# Substitutions in a nanobody against a Podosporaceae necrosis-inducing factor domain protein

The starting design is a 122-residue nanobody (VHH) that lays its three CDRs and part of its framework across a helix and neighbouring loops of its target, a necrosis-inducing factor-domain-containing protein from Podosporaceae. All structures and outcomes here are computed predictions, with nothing measured in an assay.

Target: MKLTIPTLTLTLLLTTPSTAIPTTTKRANSCGASTFSVDTTSQATPAHCQTLITLLSSAAFPSYNWPLENTWKSMLTYDTCSFTARTTRSNTRGQIGNEDVYDLLRDTLRDGNRGGLVGAKGVMNCGGVEVEWRVLRSSGNEGGTFIPGLGRIKE

Starting nanobody: QVQLQESGGGLVQAGGSLRLSCAASGTNIRILIGGWYRQAPGKERELVASIFRDGETNYADSVKGRFTISRDNAKNTVYLQMNSLKPEDTAVYYCAVLVIDLERPNDLREYWGQGTQVTVSS

A model of the two together, with the target as the first chain:
């Protein structure tokens, strides 16, 4: 249910302790606030990152967690745009949820544009585990268009 | 233009089975993610099952072990096999698909079916 103006007043008293109360369906959002830095060393085309946002916004996209280790992994890649993450400490496992990835891609498109291209990085705590992430230009090894879990699009 | 055709609903006794189908028609299109939602009277829609193009599946806890989602990529069709049906499975079931047009691959579109009534009697 969408909160109205009367519930907003109550919210200042009632919901201040936590913004993570499940107000969204099946969210996989295990991470707190992230740092954010623009990164121009490896940049992606904004439209390709927007396609990943559209994918993550689909009603058919389930609540989903990617497992993380200390090795960089791509969560999603479309053409030039890749979202990658890892735990910052060796021998440490973590996870990142589809809502975390959506939020960071959106933030990158909003705040990470330099010269018509986008790139960003940051660090956050996900369920007690420190995770670092980047939005950057894909390595090219994915053969153009590859979405993990969805297969190669061009068939 | 993509069109969806849903089929397979109806009335069935508890313990019975139904199979829902959702076919997407269109030129040079592919389903990236397919899924089924259901909505019972007075309740919010809930995701029942979803399937990625590579076959990875996800299920609501309430249906695990009883429902199976599958897909036929050559026919752009998603199926929901519902076994061991219970009265609480009574709802309108909606197919939802995220589709890529291979001639405009950046422009992903989501389509919803019209809804199919499933009624499980005791």
């Amino acid at each position: 249910m969408k909160l109205t103006i009367p519930t907003l007043t109550l919210t200042l008293l009632l919901t201040t302790p936590s913004t993570a109360i499940p107000t969204t369906t099946k969210r996989a959002n295990s991470c707190g606030a992230s740092t954010f830095s623009v990164d121009t060393t490896s940049q992606a085309t904004p439209a390709h990152c927007q396609t990943l946002i559209t994918l993550l916004s689909s009603a058919a996209f389930p609540s989903y967690n990617w497992p993380l280790e200390n090795t960089w992994k791509s969560m999603l890649t479309y053409d030039t745009c890749s979202f990658t993450a890892r735990t910052t400490r060796s021998n440490t496992r973590g996870q990142i949820g589809n809502e975390d990835v959506y939020d960071l891609l959106r933030d990158t498109l909003r705040d990470g544009n330099r010269g018509g291209l986008v790139g960003a990085k940051g660090v956050m705590n996900c369920g007690g585990v420190e995770v670092e992430w980047r939005v950057l230009r894909s390595s090219g090894n994915e053969g153009g268009t590859f979405i993990p879990g969805l297969g190669r699009i061009k068939e | 233009q993509v069109q969806l055709q849903e089929s397979g609903g109806g009335l069935v006794q508890a313990g019975g089975s139904l199979r829902l189908s959702c076919a997407a028609s269109g030129t040079n299109i592919r389903i990236l993610i397919g899924g089924w939602y259901r909505q019972a009277p007075g309740k919010e829609r809930e995701l029942v099952a979803s399937i990625f193009r590579d076959g990875e599946t996800n299920y609501a806890d309430s249906v695990k072990g009883r429902f199976t989602i599958s897909r036929d990529n050559a026919k752009n069709t998603v199926y929901l096999q519902m076994n061991s049906l219970k009265p609480e499975d009574t709802a309108v079931y909606y197919c939802a698909v995220l589709v890529i047009d291979l001639e405009r691959p950046n422009d992903l579109r989501e389509y919803w079916g019209q809804g199919t009534q499933v009624t499980v009697s005791s």

Numbering is sequential along each chain, with no antibody scheme. In CDR3, L98 and L108 cover target L55, while P105 and N106 hydrogen-bond to target Y78. Binder Y37 and E110 hydrogen-bond to the target loop at S58 and A59. Further along that loop, binder I33 meets A60 and F61, and binder F52 meets F61, P62 and Y64.

Each variant is built on, and compared with, the best design so far, called the incumbent.

## R53→Y + E56→T

With R53→Y + E56→T, the nanobody likely ranks above the starting design as a binder. In CDR2, R53 rests against target L150 and E56 hydrogen-bonds to target Y64. Afterwards, Y53 only grazes L150 and T56 only grazes target G149. Two charges are gone, but thinner contacts do not explain a gain. Both substitutions carry forward.

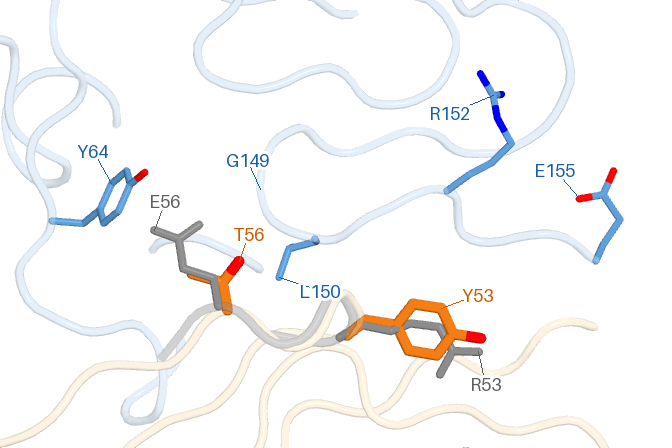
R53→Y + E56→T near target Y64, G149 and L150, with old side chains gray, new ones orange and target residues blue. Only one of the repeated predictions is pictured each time, with dashes for its possible hydrogen bonds; some don't hold up in repeat predictions, and the text doesn't count them.

## I33→F + G35→D

Relative to the incumbent, I33→F + G35→D makes the predicted interaction far weaker. CDR1's I33 fits against target L55, A60 and F61, and binder G35 just reaches A60. The variant has no reliable placement, so its new contacts are unknown. A larger ring may crowd this nonpolar patch, and aspartate may bury an unpaired charge.

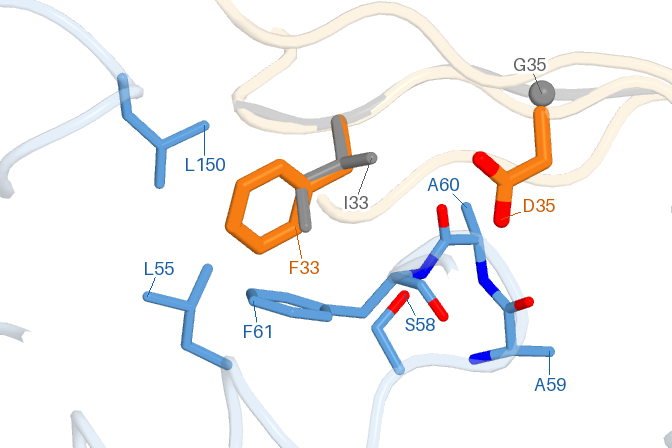
I33→F + G35→D laid onto the incumbent's pose, beside target L55, A60 and F61.

## D54→E + E110→S

Swapped into the incumbent, D54→E + E110→S is predicted to impair binding severely. D54 in CDR2 leans on target L150, while E110 in CDR3 hydrogen-bonds to target S58 and the A59 backbone. No convincing complex emerges afterwards. Serine may be too short to keep those bonds, although the longer acid at 54 could also contribute.

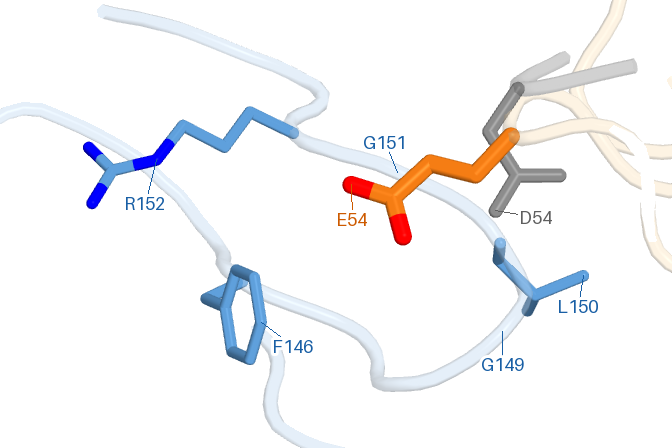
D54→E beside target G149, L150 and G151.

## I33→L + D54→I

Computed binding places I33→L + D54→I below the incumbent. L33 keeps target A60 and F61 but loses L55, while I54 extends the old contact with target L150 to G149 and G151. One reading is that isoleucine's branching at 33 bridges helix and loop, and extra contact at the edge cannot replace that.

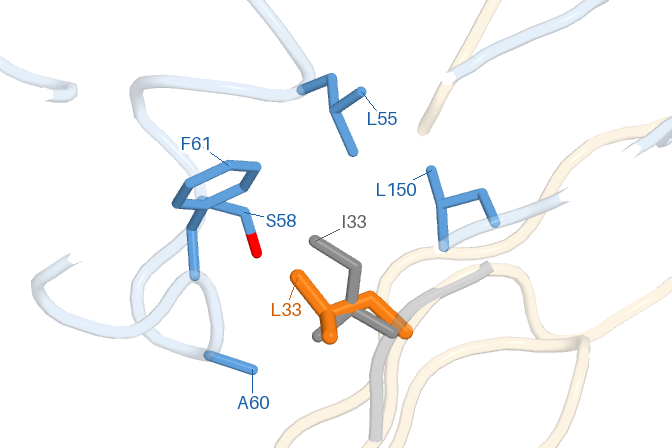
I33→L among target L55, A60 and F61.

## R30→K + L32→K + P105→F

Against the target, R30→K + L32→K + P105→F makes for a much worse predicted binder. In CDR1, R30 hydrogen-bonds to the backbone of target K154 and L32 lies against target I153. In CDR3, the P105 backbone bonds to target Y78. The variant's position is uncertain. Charging a hydrophobic contact or removing proline's backbone restraint could each be responsible.

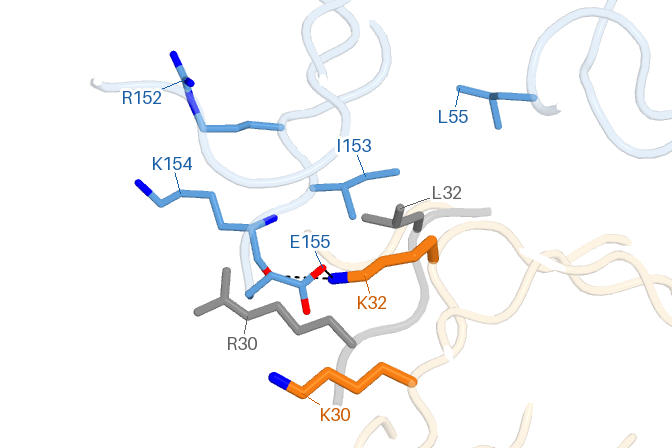
L32→K and R30→K near target I153 and K154.

## Y53→L + L98→F

Y53→L + L98→F appears highly detrimental to modelled binding. Y53 only brushes target L150, whereas L98 in CDR3 sits against target L55 and S58. With no dependable structure for the variant, crowding of the helix end by F98 is plausible but unproven.

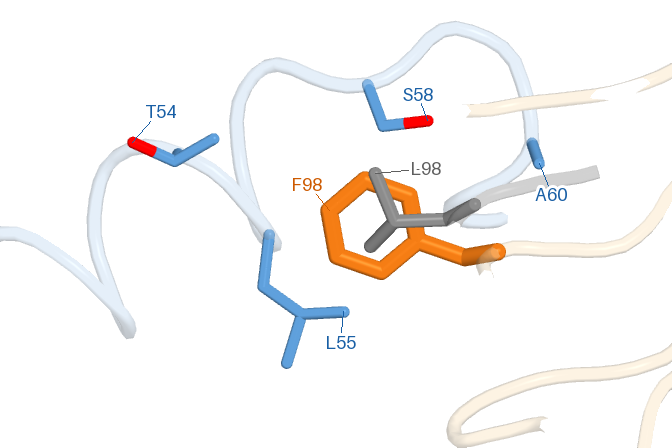
L98→F beside target T54, L55 and S58.

## P105→W + L108→W

With P105→W + L108→W, the nanobody is expected to rank far below the incumbent. P105 supplies the backbone bond to target Y78, and L108 lies along target T51, T54 and L55. Neither tryptophan can be placed with confidence. Two bulky rings may be more than CDR3 can accommodate against the helix.

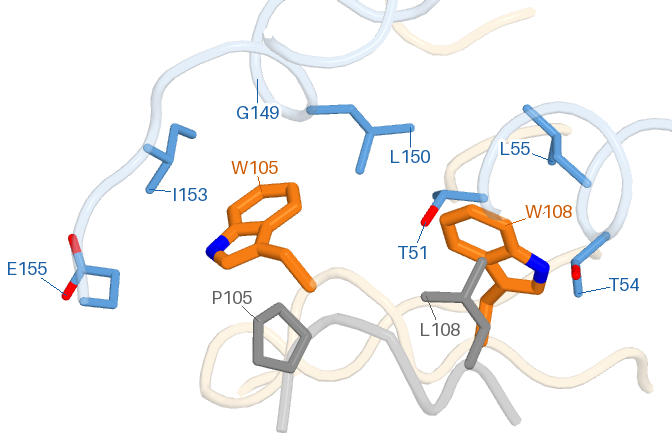
L108→W and P105→W with target T51, T54, L55 and I153.

## I33→V + Y53→F + L102→F

Compared with the incumbent, I33→V + Y53→F + L102→F greatly weakens the computed interaction. Y53 skims target L150, and CDR3's L102 skims target I153 and K154, so I33 has the most to lose. Valine may underfill its space among target L55, A60 and F61, but there is no trustworthy pose to check.

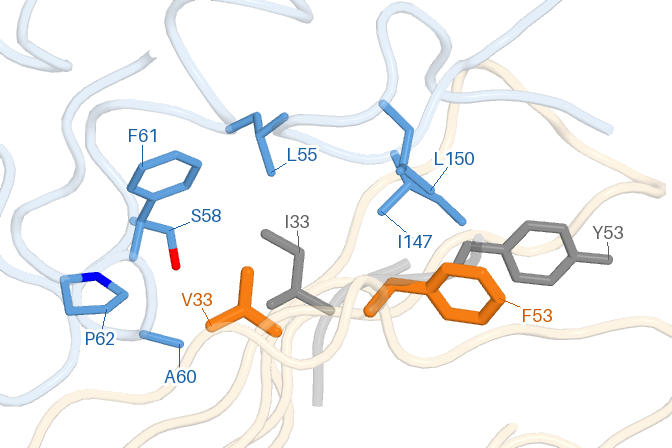
I33→V and Y53→F near target L55, A60, F61 and L150.

## S50→L + F52→L + A96→E

Introduced into the incumbent, S50→L + F52→L + A96→E sharply impairs predicted binding. F52 in CDR2 spans target F61, P62, G149 and L150. Binder S50 and A96 lightly touch target A60, and S50 also P62. The variant finds no clear docking position, perhaps because it loses an aromatic face while adding bulk and charge beside the target loop.

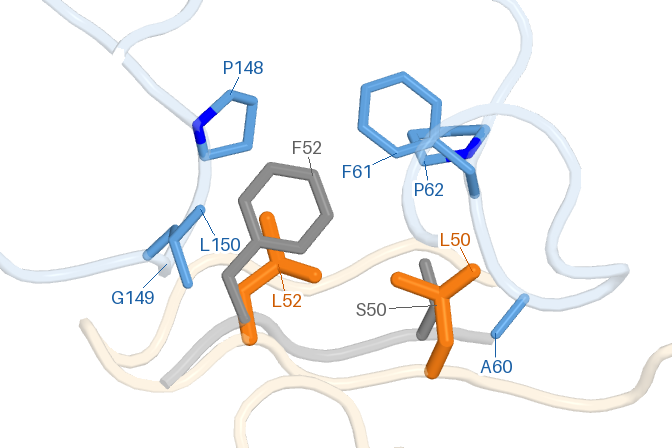
F52→L and S50→L around target A60, F61 and P62.

## R30→F + G34→K + D54→K

The prediction puts R30→F + G34→K + D54→K far below the incumbent. Phenylalanine cannot reproduce an arginine hydrogen bond to the target K154 backbone, and K54 reverses the charge beside target L150. In CDR1, G34 just reaches target A60, where lysine may not fit. The new complex is too uncertain to separate these effects.

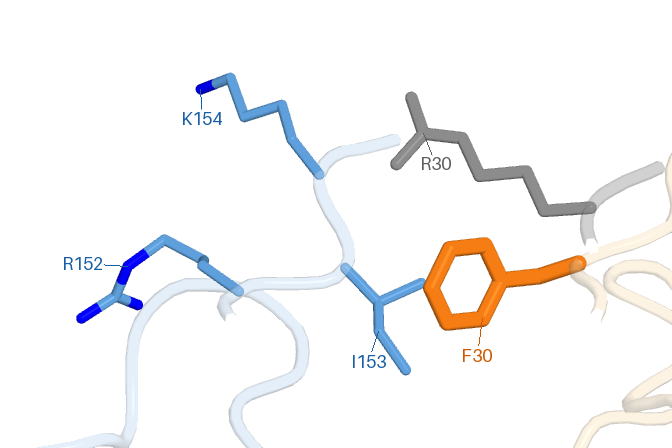
R30→F laid onto the incumbent's pose, near target R152, I153 and K154.

## G34→I + I100→L

G34→I + I100→L makes for a far poorer binder in the model. Both original contacts are slight, G34 with target A60 and CDR3's I100 with target I153, and no reliable pose remains. The contacts say little here, though position 34 may need glycine's small size or backbone freedom, which would also fit the lysine variant.

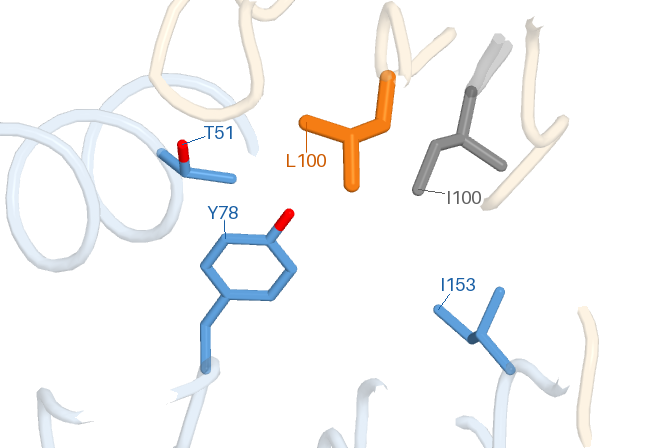
I100→L laid onto the incumbent's pose, with target T51, Y78 and I153.

## G35→I + L108→S

G35→I + L108→S looks very damaging to predicted binding. Serine offers little to replace L108's hydrophobic cover of target T51, T54 and L55, while isoleucine adds bulk beside target A60. The variant cannot be confidently docked. Since both charged and nonpolar replacements of G35 accompany large losses, limited space may be the common problem.

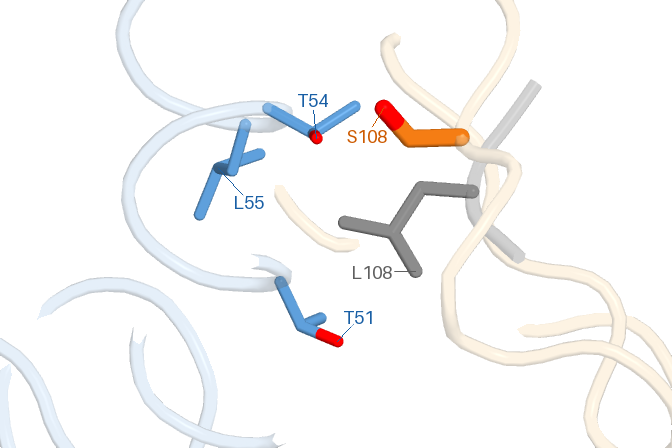
L108→S against target T51, T54 and L55.

## I100→R + N106→Y

With I100→R + N106→Y, the nanobody likely ranks far below the incumbent. I100 only grazes target I153, but N106 bonds to target T51 through its backbone and also to target Y78. The new arrangement is unresolved. Tyrosine may disrupt this compact polar network, or the added charge may unsettle CDR3.

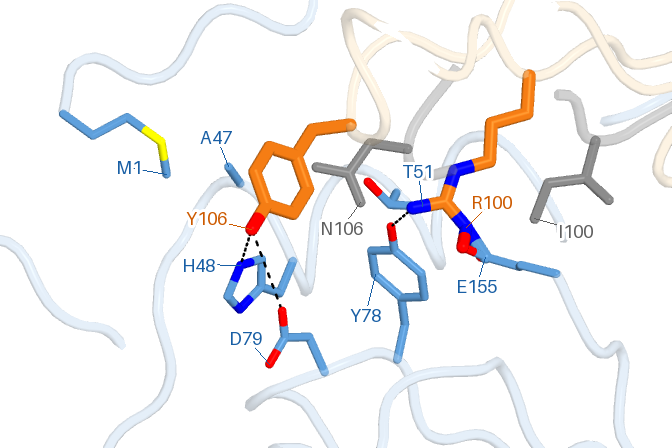
N106→Y and I100→R near target H48, T51 and Y78.

## S50→N + P105→Y

Relative to the incumbent, S50→N + P105→Y makes the modelled interaction much weaker. S50 lightly contacts target A60 and P62, P105 bonds to target Y78, and the variant has no credible pose. A backbone bond does not itself require proline, so the repeated losses with aromatics at 105 may reflect loop shape, though each has other substitutions alongside.

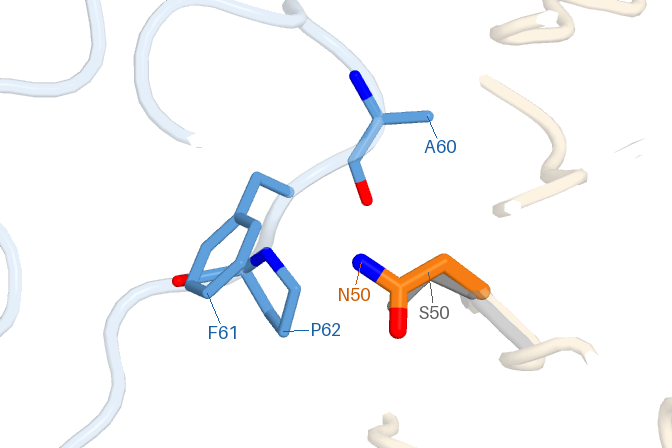
S50→N laid onto the incumbent's pose, beside target A60, F61 and P62.

## R30→K + T57→P + E110→D

Swapped into the incumbent, R30→K + T57→P + E110→D boosts predicted binding. K30 trades the bond to the target K154 backbone for packing against I153. D110 keeps the hydrogen bonds to target S58 and the A59 backbone, though it no longer packs against A59. Position 57 in CDR2 has no lasting target contact before or after, yet nearby S50 now settles against target P62, and F52 against Y64.

Proline may stiffen CDR2, and a shorter acid seems sufficient at 110, but no substitution can be credited alone. The result also suggests that K30 is not by itself behind the earlier loss with L32→K and P105→F. All three substitutions carry forward.

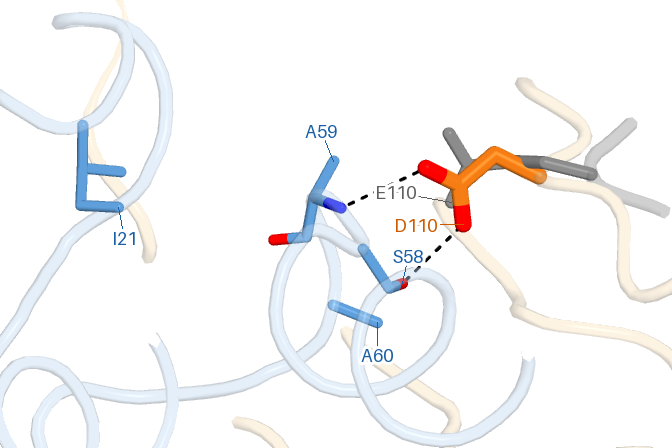
E110→D beside target S58, A59 and A60.

## G35→D + F52→E

Computation places G35→D + F52→E far below the new incumbent. F52 covers target F61, P62 and Y64, while G35 just meets target A60. No well-defined complex results, plausibly because two carboxylates would have to shed water against a largely nonpolar surface.

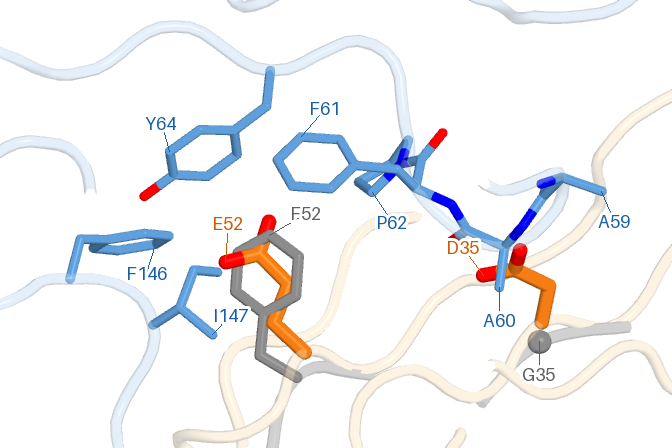
F52→E and G35→D laid onto the incumbent's pose, near target A60, F61, P62 and Y64.

## The resulting design

The best design carries R30→K + R53→Y + E56→T + T57→P + E110→D. Its predicted binding ranks far above the start, with moderate confidence in the modelled interface.

Final nanobody: QVQLQESGGGLVQAGGSLRLSCAASGTNIKILIGGWYRQAPGKERELVASIFYDGTPNYADSVKGRFTISRDNAKNTVYLQMNSLKPEDTAVYYCAVLVIDLERPNDLRDYWGQGTQVTVSS

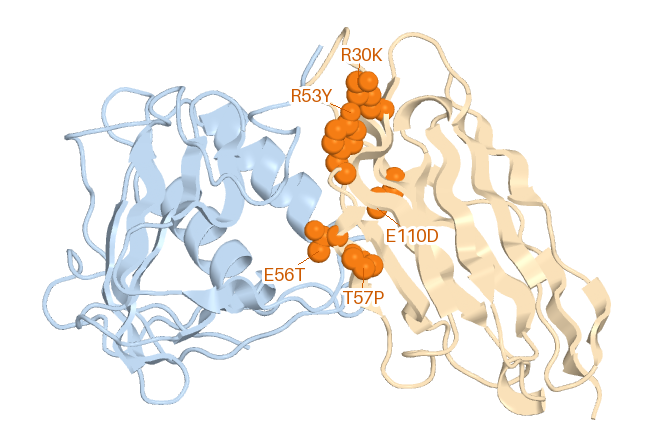
The whole final complex, with the target pale blue, the binder pale orange and side chains that differ from the start as orange spheres.

## What this target wants from a binder

The predictions favor hydrophobic cover of the target helix and the loop after it. That means medium-sized aliphatic side chains at binder I33, L98 and L108 around target L55, and aromatic F52 against target F61, P62 and Y64. Binder L32 and I100 add nonpolar contact with target I153, while framework L47 and W112 meet target P62 and A59, respectively.

They also favor two polar anchors: binder Y37 and an acid at 110 for target S58 and A59, and binder P105 and N106 for target Y78 and T51. The retained substitutions are conservative or peripheral.

Since every variant changes several positions, the cautions are inferences. The predictions favor keeping glycine at binder 34 and 35 and small residues at 50 and 96, and avoiding aromatics at 33, 98, 105, 106 and 108, as well as new charges facing target A60 and F61.